Scientist: The target is a Rhodococcus protein with an antitoxin Xre/MbcA/ParS-like toxin-binding domain, and the binder is a nanobody.

The target sequence, possibly one domain of the protein, is: MVDTIGTAGDDRGMSTAEKDFEVMAHRLVEASGAPDERDLAYARAGLDGIVNGLKARRAWSEHVGDILTPSEALAVAGWTRAALSKAVREHRVLRLTGGNGKYGYAAAGFTDVRPAKPILGIQQVLRVWADVDPQGWSTVAWLAAEQPELGGRTPRRALLDGDVPVVARAARAAASRLAA

The starting nanobody is: EVQLVESGGRLVRTGGSLRLSCAASGYTGSILRGGWFRQAPGKEREVVAAITSAYGVTWYADSVKGRFTISRDNAKNTVYLQMNSLKPEDTAVYYCARSQALFYDYDDPSDIDYWGQGTQVTVSS

Predicted complex (target, then binder):
Amino acid sequence: MVDTIGTAGDDRGMSTAEKDFEVMAHRLVEASGAPDERDLAYARAGLDGIVNGLKARRAWSEHVGDILTPSEALAVAGWTRAALSKAVREHRVLRLTGGNGKYGYAAAGFTDVRPAKPILGIQQVLRVWADVDPQGWSTVAWLAAEQPELGGRTPRRALLDGDVPVVARAARAAASRLAA
Amino acid sequence: EVQLVESGGRLVRTGGSLRLSCAASGYTGSILRGGWFRQAPGKEREVVAAITSAYGVTWYADSVKGRFTISRDNAKNTVYLQMNSLKPEDTAVYYCARSQALFYDYDDPSDIDYWGQGTQVTVSS
Repeated sequence: MVDTIGTAGDDRGMSTAEKDFEVMAHRLVEASGAPDERDLAYARAGLDGIVNGLKARRAWSEHVGDILTPSEALAVAGWTRAALSKAVREHRVLRLTGGNGKYGYAAAGFTDVRPAKPILGIQQVLRVWADVDPQGWSTVAWLAAEQPELGGRTPRRALLDGDVPVVARAARAAASRLAA
Repeated sequence: EVQLVESGGRLVRTGGSLRLSCAASGYTGSILRGGWFRQAPGKEREVVAAITSAYGVTWYADSVKGRFTISRDNAKNTVYLQMNSLKPEDTAVYYCARSQALFYDYDDPSDIDYWGQGTQVTVSS
């Protein structure tokens, strides 16, 4: 089934995806009966939030790497579902929560070898961030961003180098700034 | 304009092998996954295999594990499906798919941003 119609030349104000979502929002509001001004304002605010999230997803992916589905995470680590759930509870795996209610797992939290393992020392980072970033997005962005206090390395790189105490200190400092 | 061009579908005998390819052009953003879906007559389109863009993490439907291998060549913007030990049940139109979705559900075709036109694979007894 081919559902997507690409439109070359849509360049002012809104992308094609934004236009498609705007159309869908109008249809949903109309389907709810005789919408009043408040219904339409509510739908517009929700649509604007969705559109902004879609605009950000591409920049996000280039910055943070692959976001694995539950099935992909099980496969790459060689784990059972119970083991993955336990690893999330124990802060050994970074789970992301999407706006669509789906879970994703940051590939950046795993080693590059197969079967993959949680990066050594990542638990100390994830414990610190868990309460201030329950959806995981600031955490994964931080893991992927070069830090001056780590000599220009990303926290991910520094963990792989074995510098766990230094990364843990940097994680606490960054989490404190996020909580403020 | 994004274009996905599948090739390689044909008639093969049971036990045979076939390699499908899907070349992509015209992207203006990051593609996070490439994949293959198939649709047999009278059935719904189903996911066959997928591969992530950055780390190359693969996923396979149970019906094809051990027989099919998905791979990619990022320099050519191409995703491949190597199909071995083919069975009559594999007969279907195979569709290349690409997704820009951060969170992807293999069972929800609406998470796919781009589809190819399909290539027919027929496996004879």

What does the site look like?

Colleague: It centres on the target's loop from Gly65 to Thr69, the helices on either side, and nearby strands. It mixes acidic side chains, such as Asp66 and Glu72, with hydrophobic ones, such as Ile67, Leu96 and Trp137. All structures and outcomes here come from prediction, not measurement. Numbering runs sequentially along each chain rather than following an antibody scheme.

Scientist: What does Asp105→Ser do in the binder's CDR3 loop?

Colleague: Asp105 only grazes the target's Lys102. Predicted binding is about the same, so the starting design stays. Serine grazes that lysine too, suggesting that the negative charge contributes little in this design.

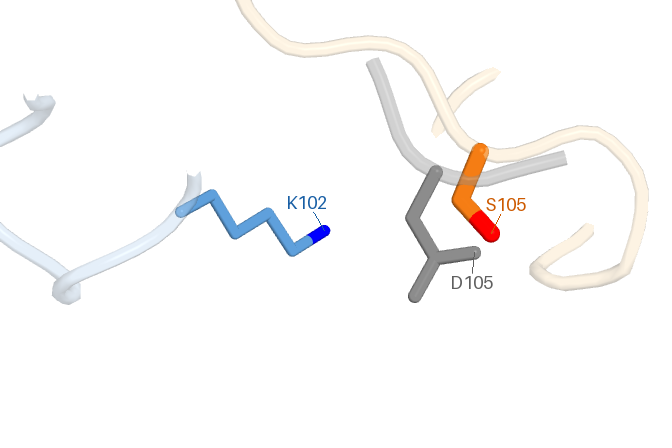
Asp105→Ser near the target's Lys102, with the old side chain in gray, the new one in orange and the target in blue. Only one of the repeated predictions is pictured each time, with dashes for its possible hydrogen bonds; the description keeps to bonds found in a majority of the models.

Scientist: What about Ser30→Gly in CDR1 together with Thr52→Arg in CDR2?

Colleague: Ser30 rests against the target's Glu62 and Thr52 against its Asp66, each making a hydrogen bond. The mutant is predicted to bind more weakly than the start. It has no reliable pose, and the effect of losing the serine hydroxyl cannot be separated from that of adding a bulky arginine.

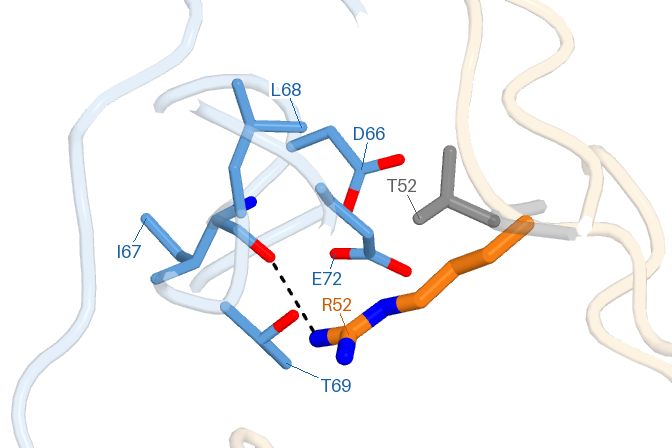
Thr52→Arg with the target's Asp66, Ile67, Leu68, Thr69 and Glu72.

Scientist: How does Arg33→His fare in CDR1?

Colleague: Arg33 hydrogen-bonds to the backbone of the target's Ile67 and forms a salt bridge with its Glu72. With histidine, the modelled interaction gets weaker. The placement is uncertain, but a shorter, mostly neutral side chain would probably struggle to make both contacts.

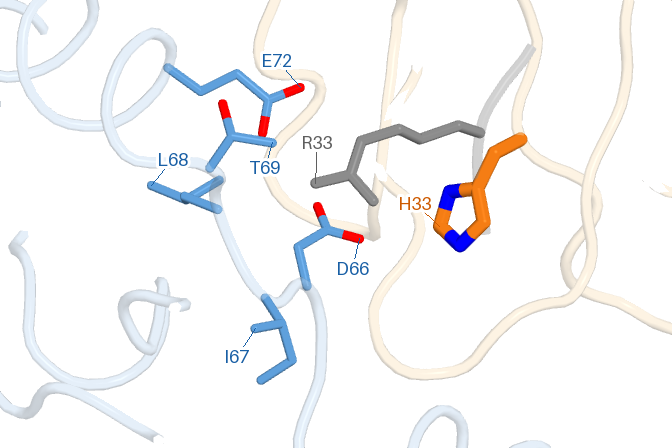
Arg33→His laid onto the earlier design's pose, beside the target's Asp66 to Thr69 and Glu72.

Scientist: And its neighbour, Leu32→Arg?

Colleague: Leu32 lies against the target's Ser61. This mutant is predicted to bind more tightly and becomes the best design so far. Arg32 hydrogen-bonds to that serine, so a polar side chain seems to suit this spot better than a greasy one. The gain comes even though the binder's Ser30 loses its hydrogen bond to the target's Glu62, and the binder's Gln100 lets go of the target's Arg58.

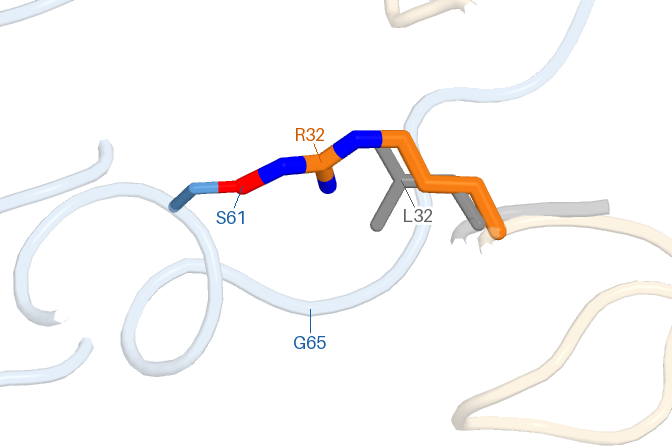
Leu32→Arg with the target's Ser61 and Gly65.

Scientist: Building on that, what happens with Arg32→Gln plus Trp59→Thr in CDR2?

Colleague: Arg32 has its new hydrogen bond, while Trp59 covers the target's Ser71 and Glu72. The pair is strongly disfavored by the calculation, and no dependable pose emerges. Shorter reach at position 32 or lost aromatic surface at 59 could be responsible, but neither is isolated.

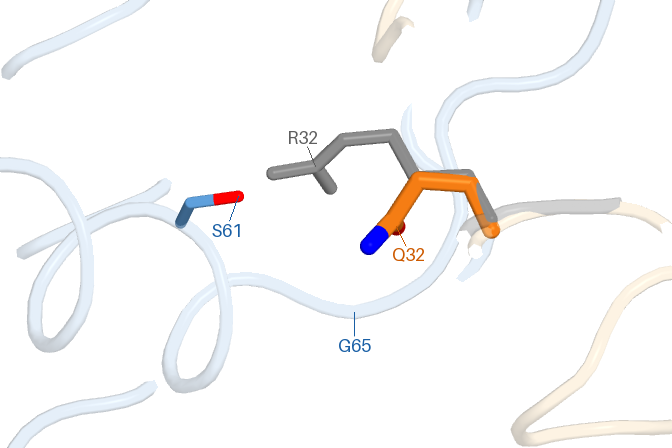
Arg32→Gln laid onto the earlier design's pose, near the target's Ser61 and Gly65.

Scientist: Suppose a charge is reversed, with Arg33→Asp?

Colleague: Arg33 still links the target's Ile67 backbone and Glu72. The mutation is predicted to weaken binding greatly. There is no trustworthy geometry to inspect, but aspartate cannot replace arginine's hydrogen-bond donors, and it would presumably repel the glutamate.

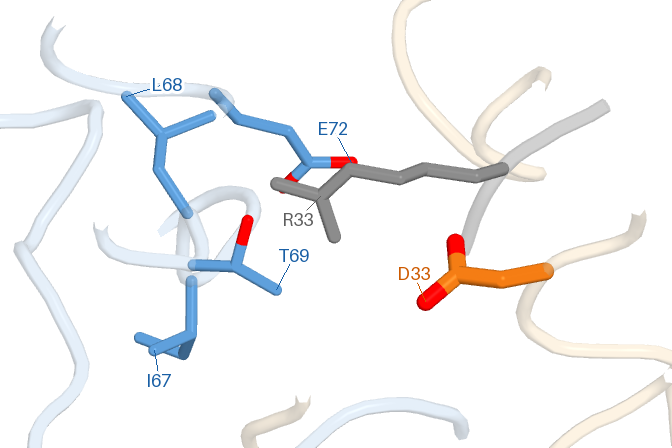
Arg33→Asp with the target's Ile67, Leu68, Thr69 and Glu72.

Scientist: What do two valines do, Arg33→Val and Trp59→Val?

Colleague: Both original residues meet the target's Glu72, with the arginine also reaching its Ile67 backbone and the tryptophan its Ser71. The modelled interaction gets far weaker, and the binder cannot be placed with confidence. Losing Arg33 is a plausible cause, given the single mutants there, though the tryptophan's share is unknown.

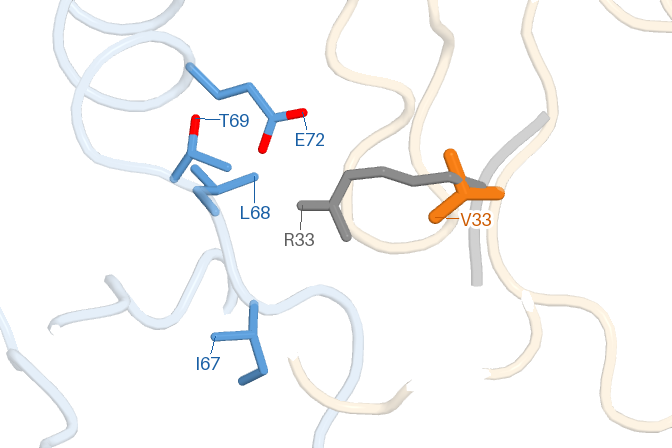
Arg33→Val laid onto the earlier design's pose, beside the target's Ile67 to Thr69 and Glu72.

Scientist: What comes of Tyr27→His in CDR1?

Colleague: Tyr27 has no consistent contact with the target in this design. Predicted binding is essentially unchanged, so tyrosine stays. Histidine finds no steady partner either, which may explain the indifference. A hydrogen bond appears between the binder's Trp59 and the target's Ser71, without evident benefit.

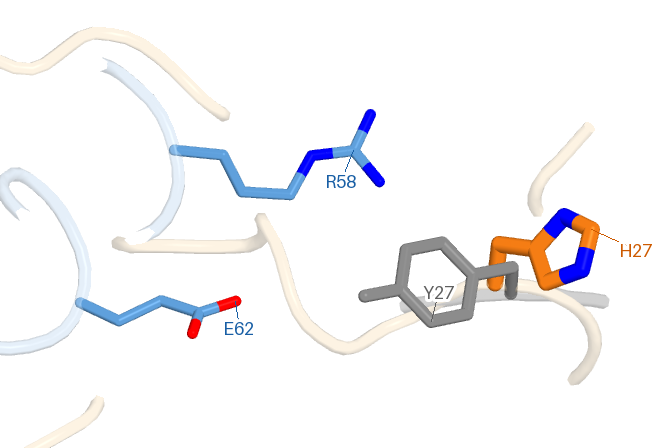
Tyr27→His with the target's Arg58 and Glu62.

Scientist: And Arg33→Ile by itself?

Colleague: This again replaces the partner of the target's Ile67 backbone and Glu72. It is computed to be highly unfavorable, with no convincing pose. Isoleucine's side chain offers neither charge nor hydrogen bonds, so hydrophobic bulk is apparently no substitute for arginine's guanidinium group.

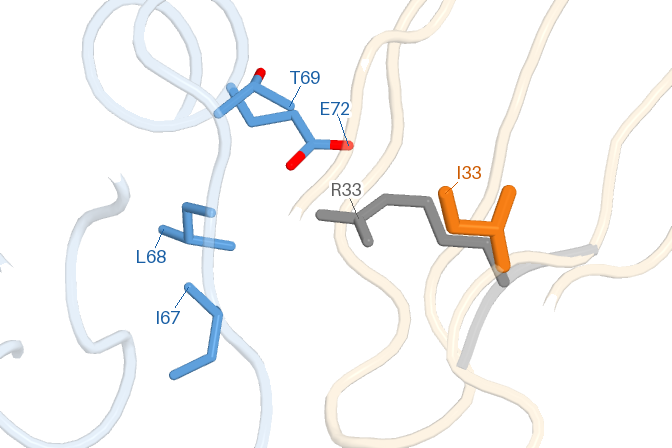
Arg33→Ile laid onto the earlier design's pose, near the target's Ile67 to Thr69 and Glu72.

Scientist: How about Tyr27→Gln combined with Tyr104→Ser in CDR3?

Colleague: Tyr27 lacks a steady partner, and Tyr104 just brushes the target's Thr69. The mutant is predicted to bind much more weakly than the best design so far, and its pose is unresolved. Those sparse contacts don't explain the drop. Perhaps one of the rings helps hold its loop in shape.

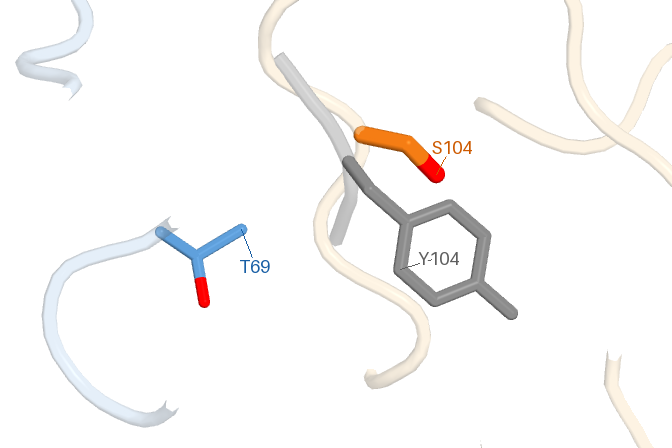
Tyr104→Ser beside the target's Thr69.

Scientist: What does Tyr104→Phe do alone?

Colleague: It removes the hydroxyl from the ring that skims the target's Thr69. The calculation favors it, so Phe104 joins Arg32 in the best design so far. Phenylalanine now packs against that threonine, and the binder's Trp59 gains a hydrogen bond to the target's Ser71. Without a hydroxyl to keep solvated, the ring may settle more closely.

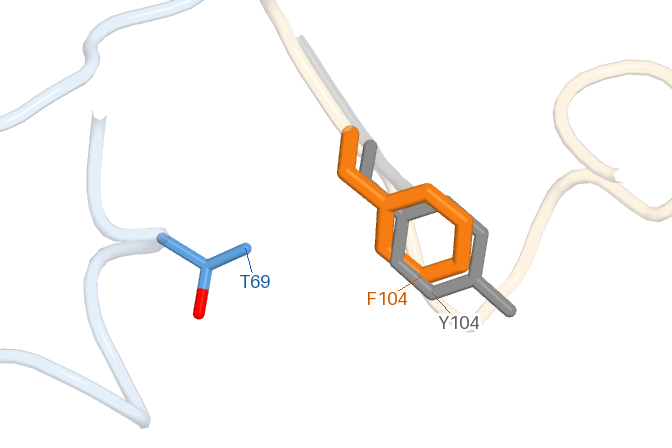
Tyr104→Phe beside the target's Thr69.

Scientist: From there, what about Tyr106→Gln, also in CDR3?

Colleague: Tyr106 sits against the target's Thr69 and Glu72 and hydrogen-bonds to the glutamate. Glutamine is predicted to weaken binding. It makes only glancing contact with the target's Thr69 and Ser71, and the binder's Trp59 loses its hydrogen bond. Being able to donate a hydrogen bond seems insufficient without tyrosine's shape and reach.

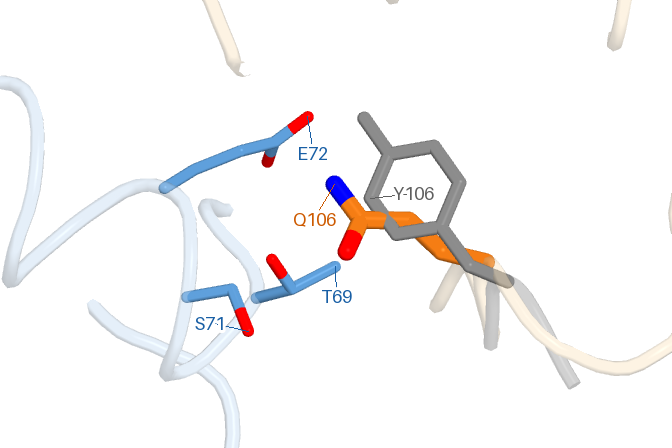
Tyr106→Gln with the target's Thr69, Ser71 and Glu72.

Scientist: What if Thr52→Arg is made on its own?

Colleague: Thr52 touches and hydrogen-bonds to the target's Asp66. The modelled interaction becomes much weaker, this time through that mutation alone. No pose is reliable, but arginine may be too large for the space, however attractive the nearby acids look.

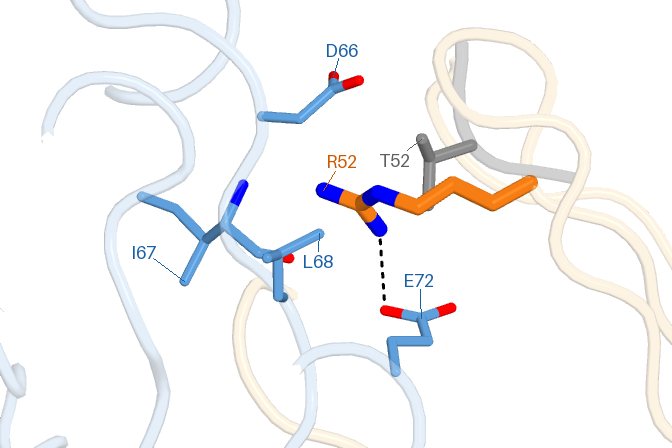
Thr52→Arg with the target's Asp66, Ile67, Leu68 and Glu72.

Scientist: How do Phe103→Tyr and Asp111→Asn fare together in CDR3?

Colleague: Phe103 nestles among the target's Ile67, Leu96 to Gly98, Lys102 to Gly104, and Trp137. The binder's Asp111 has no stable contact in this design. The combination is computed to be unfavorable. The new tyrosine hydrogen-bonds to the target's Gly98 backbone and Trp137 but packs against only those residues, while Asn111 stays unengaged. The hydroxyl may keep the ring from seating fully, although an effect of the lost charge cannot be excluded.

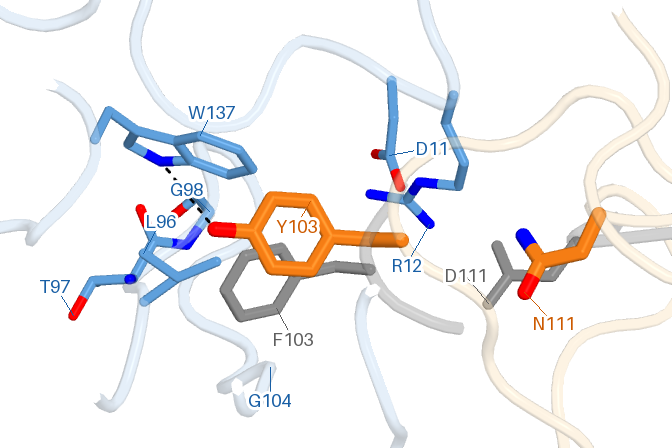
Phe103→Tyr and Asp111→Asn, with target residues including Leu96, Thr97, Gly98, Gly104 and Trp137.

Scientist: What happens with Tyr106→Lys?

Colleague: The tyrosine leans on the target's Thr69 and Glu72, with a hydrogen bond to the latter. This mutant is predicted to bind far more weakly. Lysine makes no salt bridge with the glutamate and scarcely reaches the target's Ser71. The pose shifts, the binder's Tyr55 meets the target's Gly65, and the binder's Trp59 loses its hydrogen bond. A flexible charged chain seems a poor replacement for the packed ring.

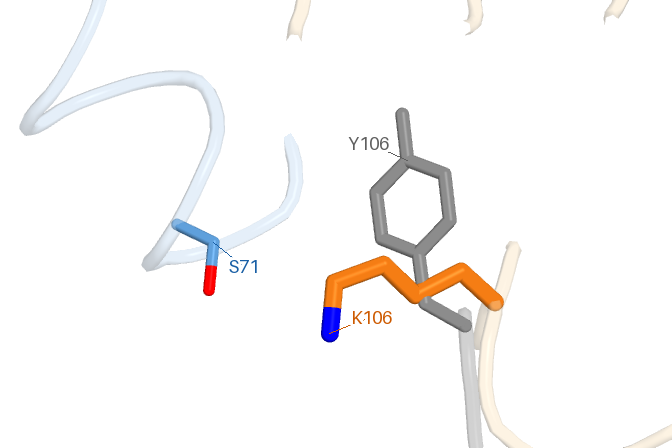
Tyr106→Lys near the target's Ser71, with the old binder laid onto the new pose.

Scientist: And Tyr106→Trp?

Colleague: The same contacts with the target's Thr69 and Glu72 are at stake. Tryptophan is heavily disfavored by the calculation, and it only grazes the glutamate. The binder's Asp108 and Asp111 replace its Asp105 in salt bridges to the target's Lys102. Its Tyr55 gains contact with the target's Gly65 but loses a backbone hydrogen bond to the target's Arg114, and the Trp59 hydrogen bond goes too. Position 106 appears to need tyrosine's particular size and hydroxyl placement.

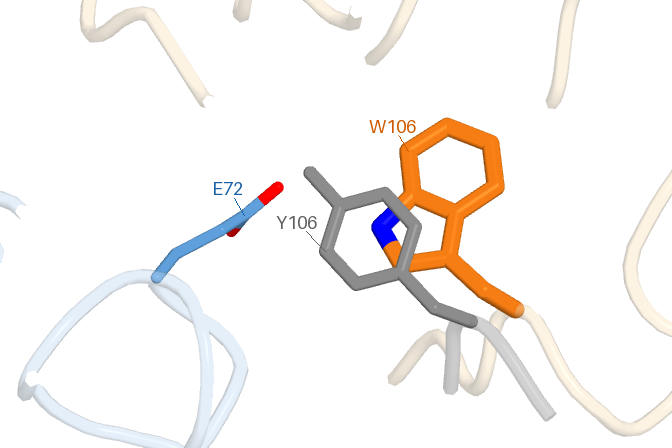
Tyr106→Trp near the target's Glu72, with the old binder laid onto the new pose.

Scientist: What about Ser53→Arg with Trp59→Tyr, both in CDR2?

Colleague: Ser53 hardly reaches the target's Asp66, while Trp59 lies against the target's Ser71 and Glu72, hydrogen-bonding to the serine. The pair is predicted to strengthen binding, and both mutations are kept. Arg53 packs against Asp66 and forms a salt bridge with it, whereas Tyr59 has no lasting target contact.

The pose shifts as well. The binder's Tyr27 now meets the target's Arg58 and Glu62, hydrogen-bonding to the latter. The binder's Thr52 leaves Asp66, and its Ala54 loses a backbone hydrogen bond there. The salt bridge and the Tyr27 contacts plausibly outweigh the losses, but neither mutation can take sole credit.

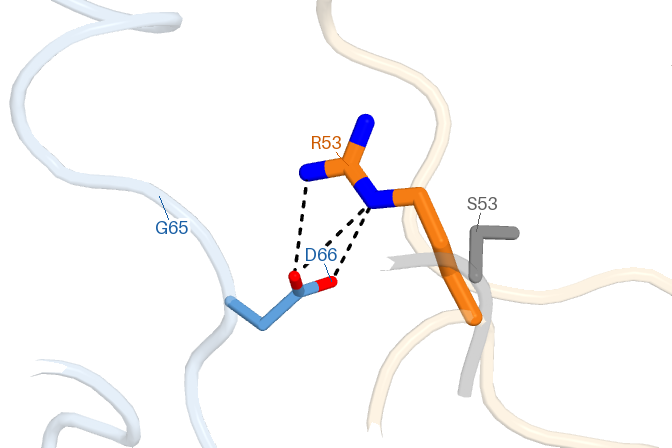
Ser53→Arg with the target's Gly65 and Asp66.

Scientist: Which design is best overall?

Colleague: The one carrying Leu32→Arg, Ser53→Arg, Trp59→Tyr and Tyr104→Phe. It is predicted to bind far more tightly than the start, and its interface is modelled with confidence.

Its sequence is: EVQLVESGGRLVRTGGSLRLSCAASGYTGSIRRGGWFRQAPGKEREVVAAITRAYGVTYYADSVKGRFTISRDNAKNTVYLQMNSLKPEDTAVYYCARSQALFFDYDDPSDIDYWGQGTQVTVSS

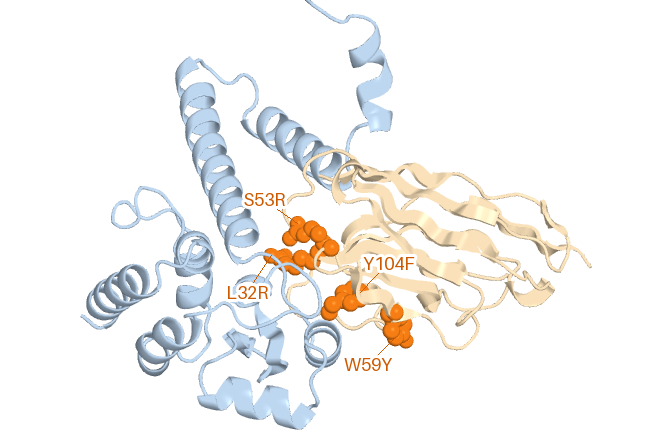
The whole final complex, with the target in pale blue, the binder in pale orange and the side chains that differ from the start as orange spheres.

Scientist: So what does this target want from a binder?

Colleague: The predictions favor well-placed arginines around the target's central loop. The binder's Arg33 joins the target's Ile67 backbone and Glu72, and every replacement tried is disfavored. Arg32 hydrogen-bonds to the target's Ser61 and the backbone of its Gly65. Arg53, favored together with Tyr59, pairs with the target's Asp66.

They also favor hydrophobic packing beside those polar contacts. The binder's Leu102 and Phe103 cover the patch around the target's Trp137, and the binder's Tyr55 lies against the target's Leu68, Val76 and the loop around its Arg114. In CDR3, phenylalanine is preferred to tyrosine at 104, while 106 does best as a tyrosine that hydrogen-bonds to the target's Glu72.

The calculations argue against adding positive charge merely because an acid is nearby, as with arginine at binder position 52 or lysine at 106, and against glutamine or tryptophan at 106. Tyrosine at 103, serine at 104 and small side chains at 59 also look risky, though that evidence comes only from paired mutations.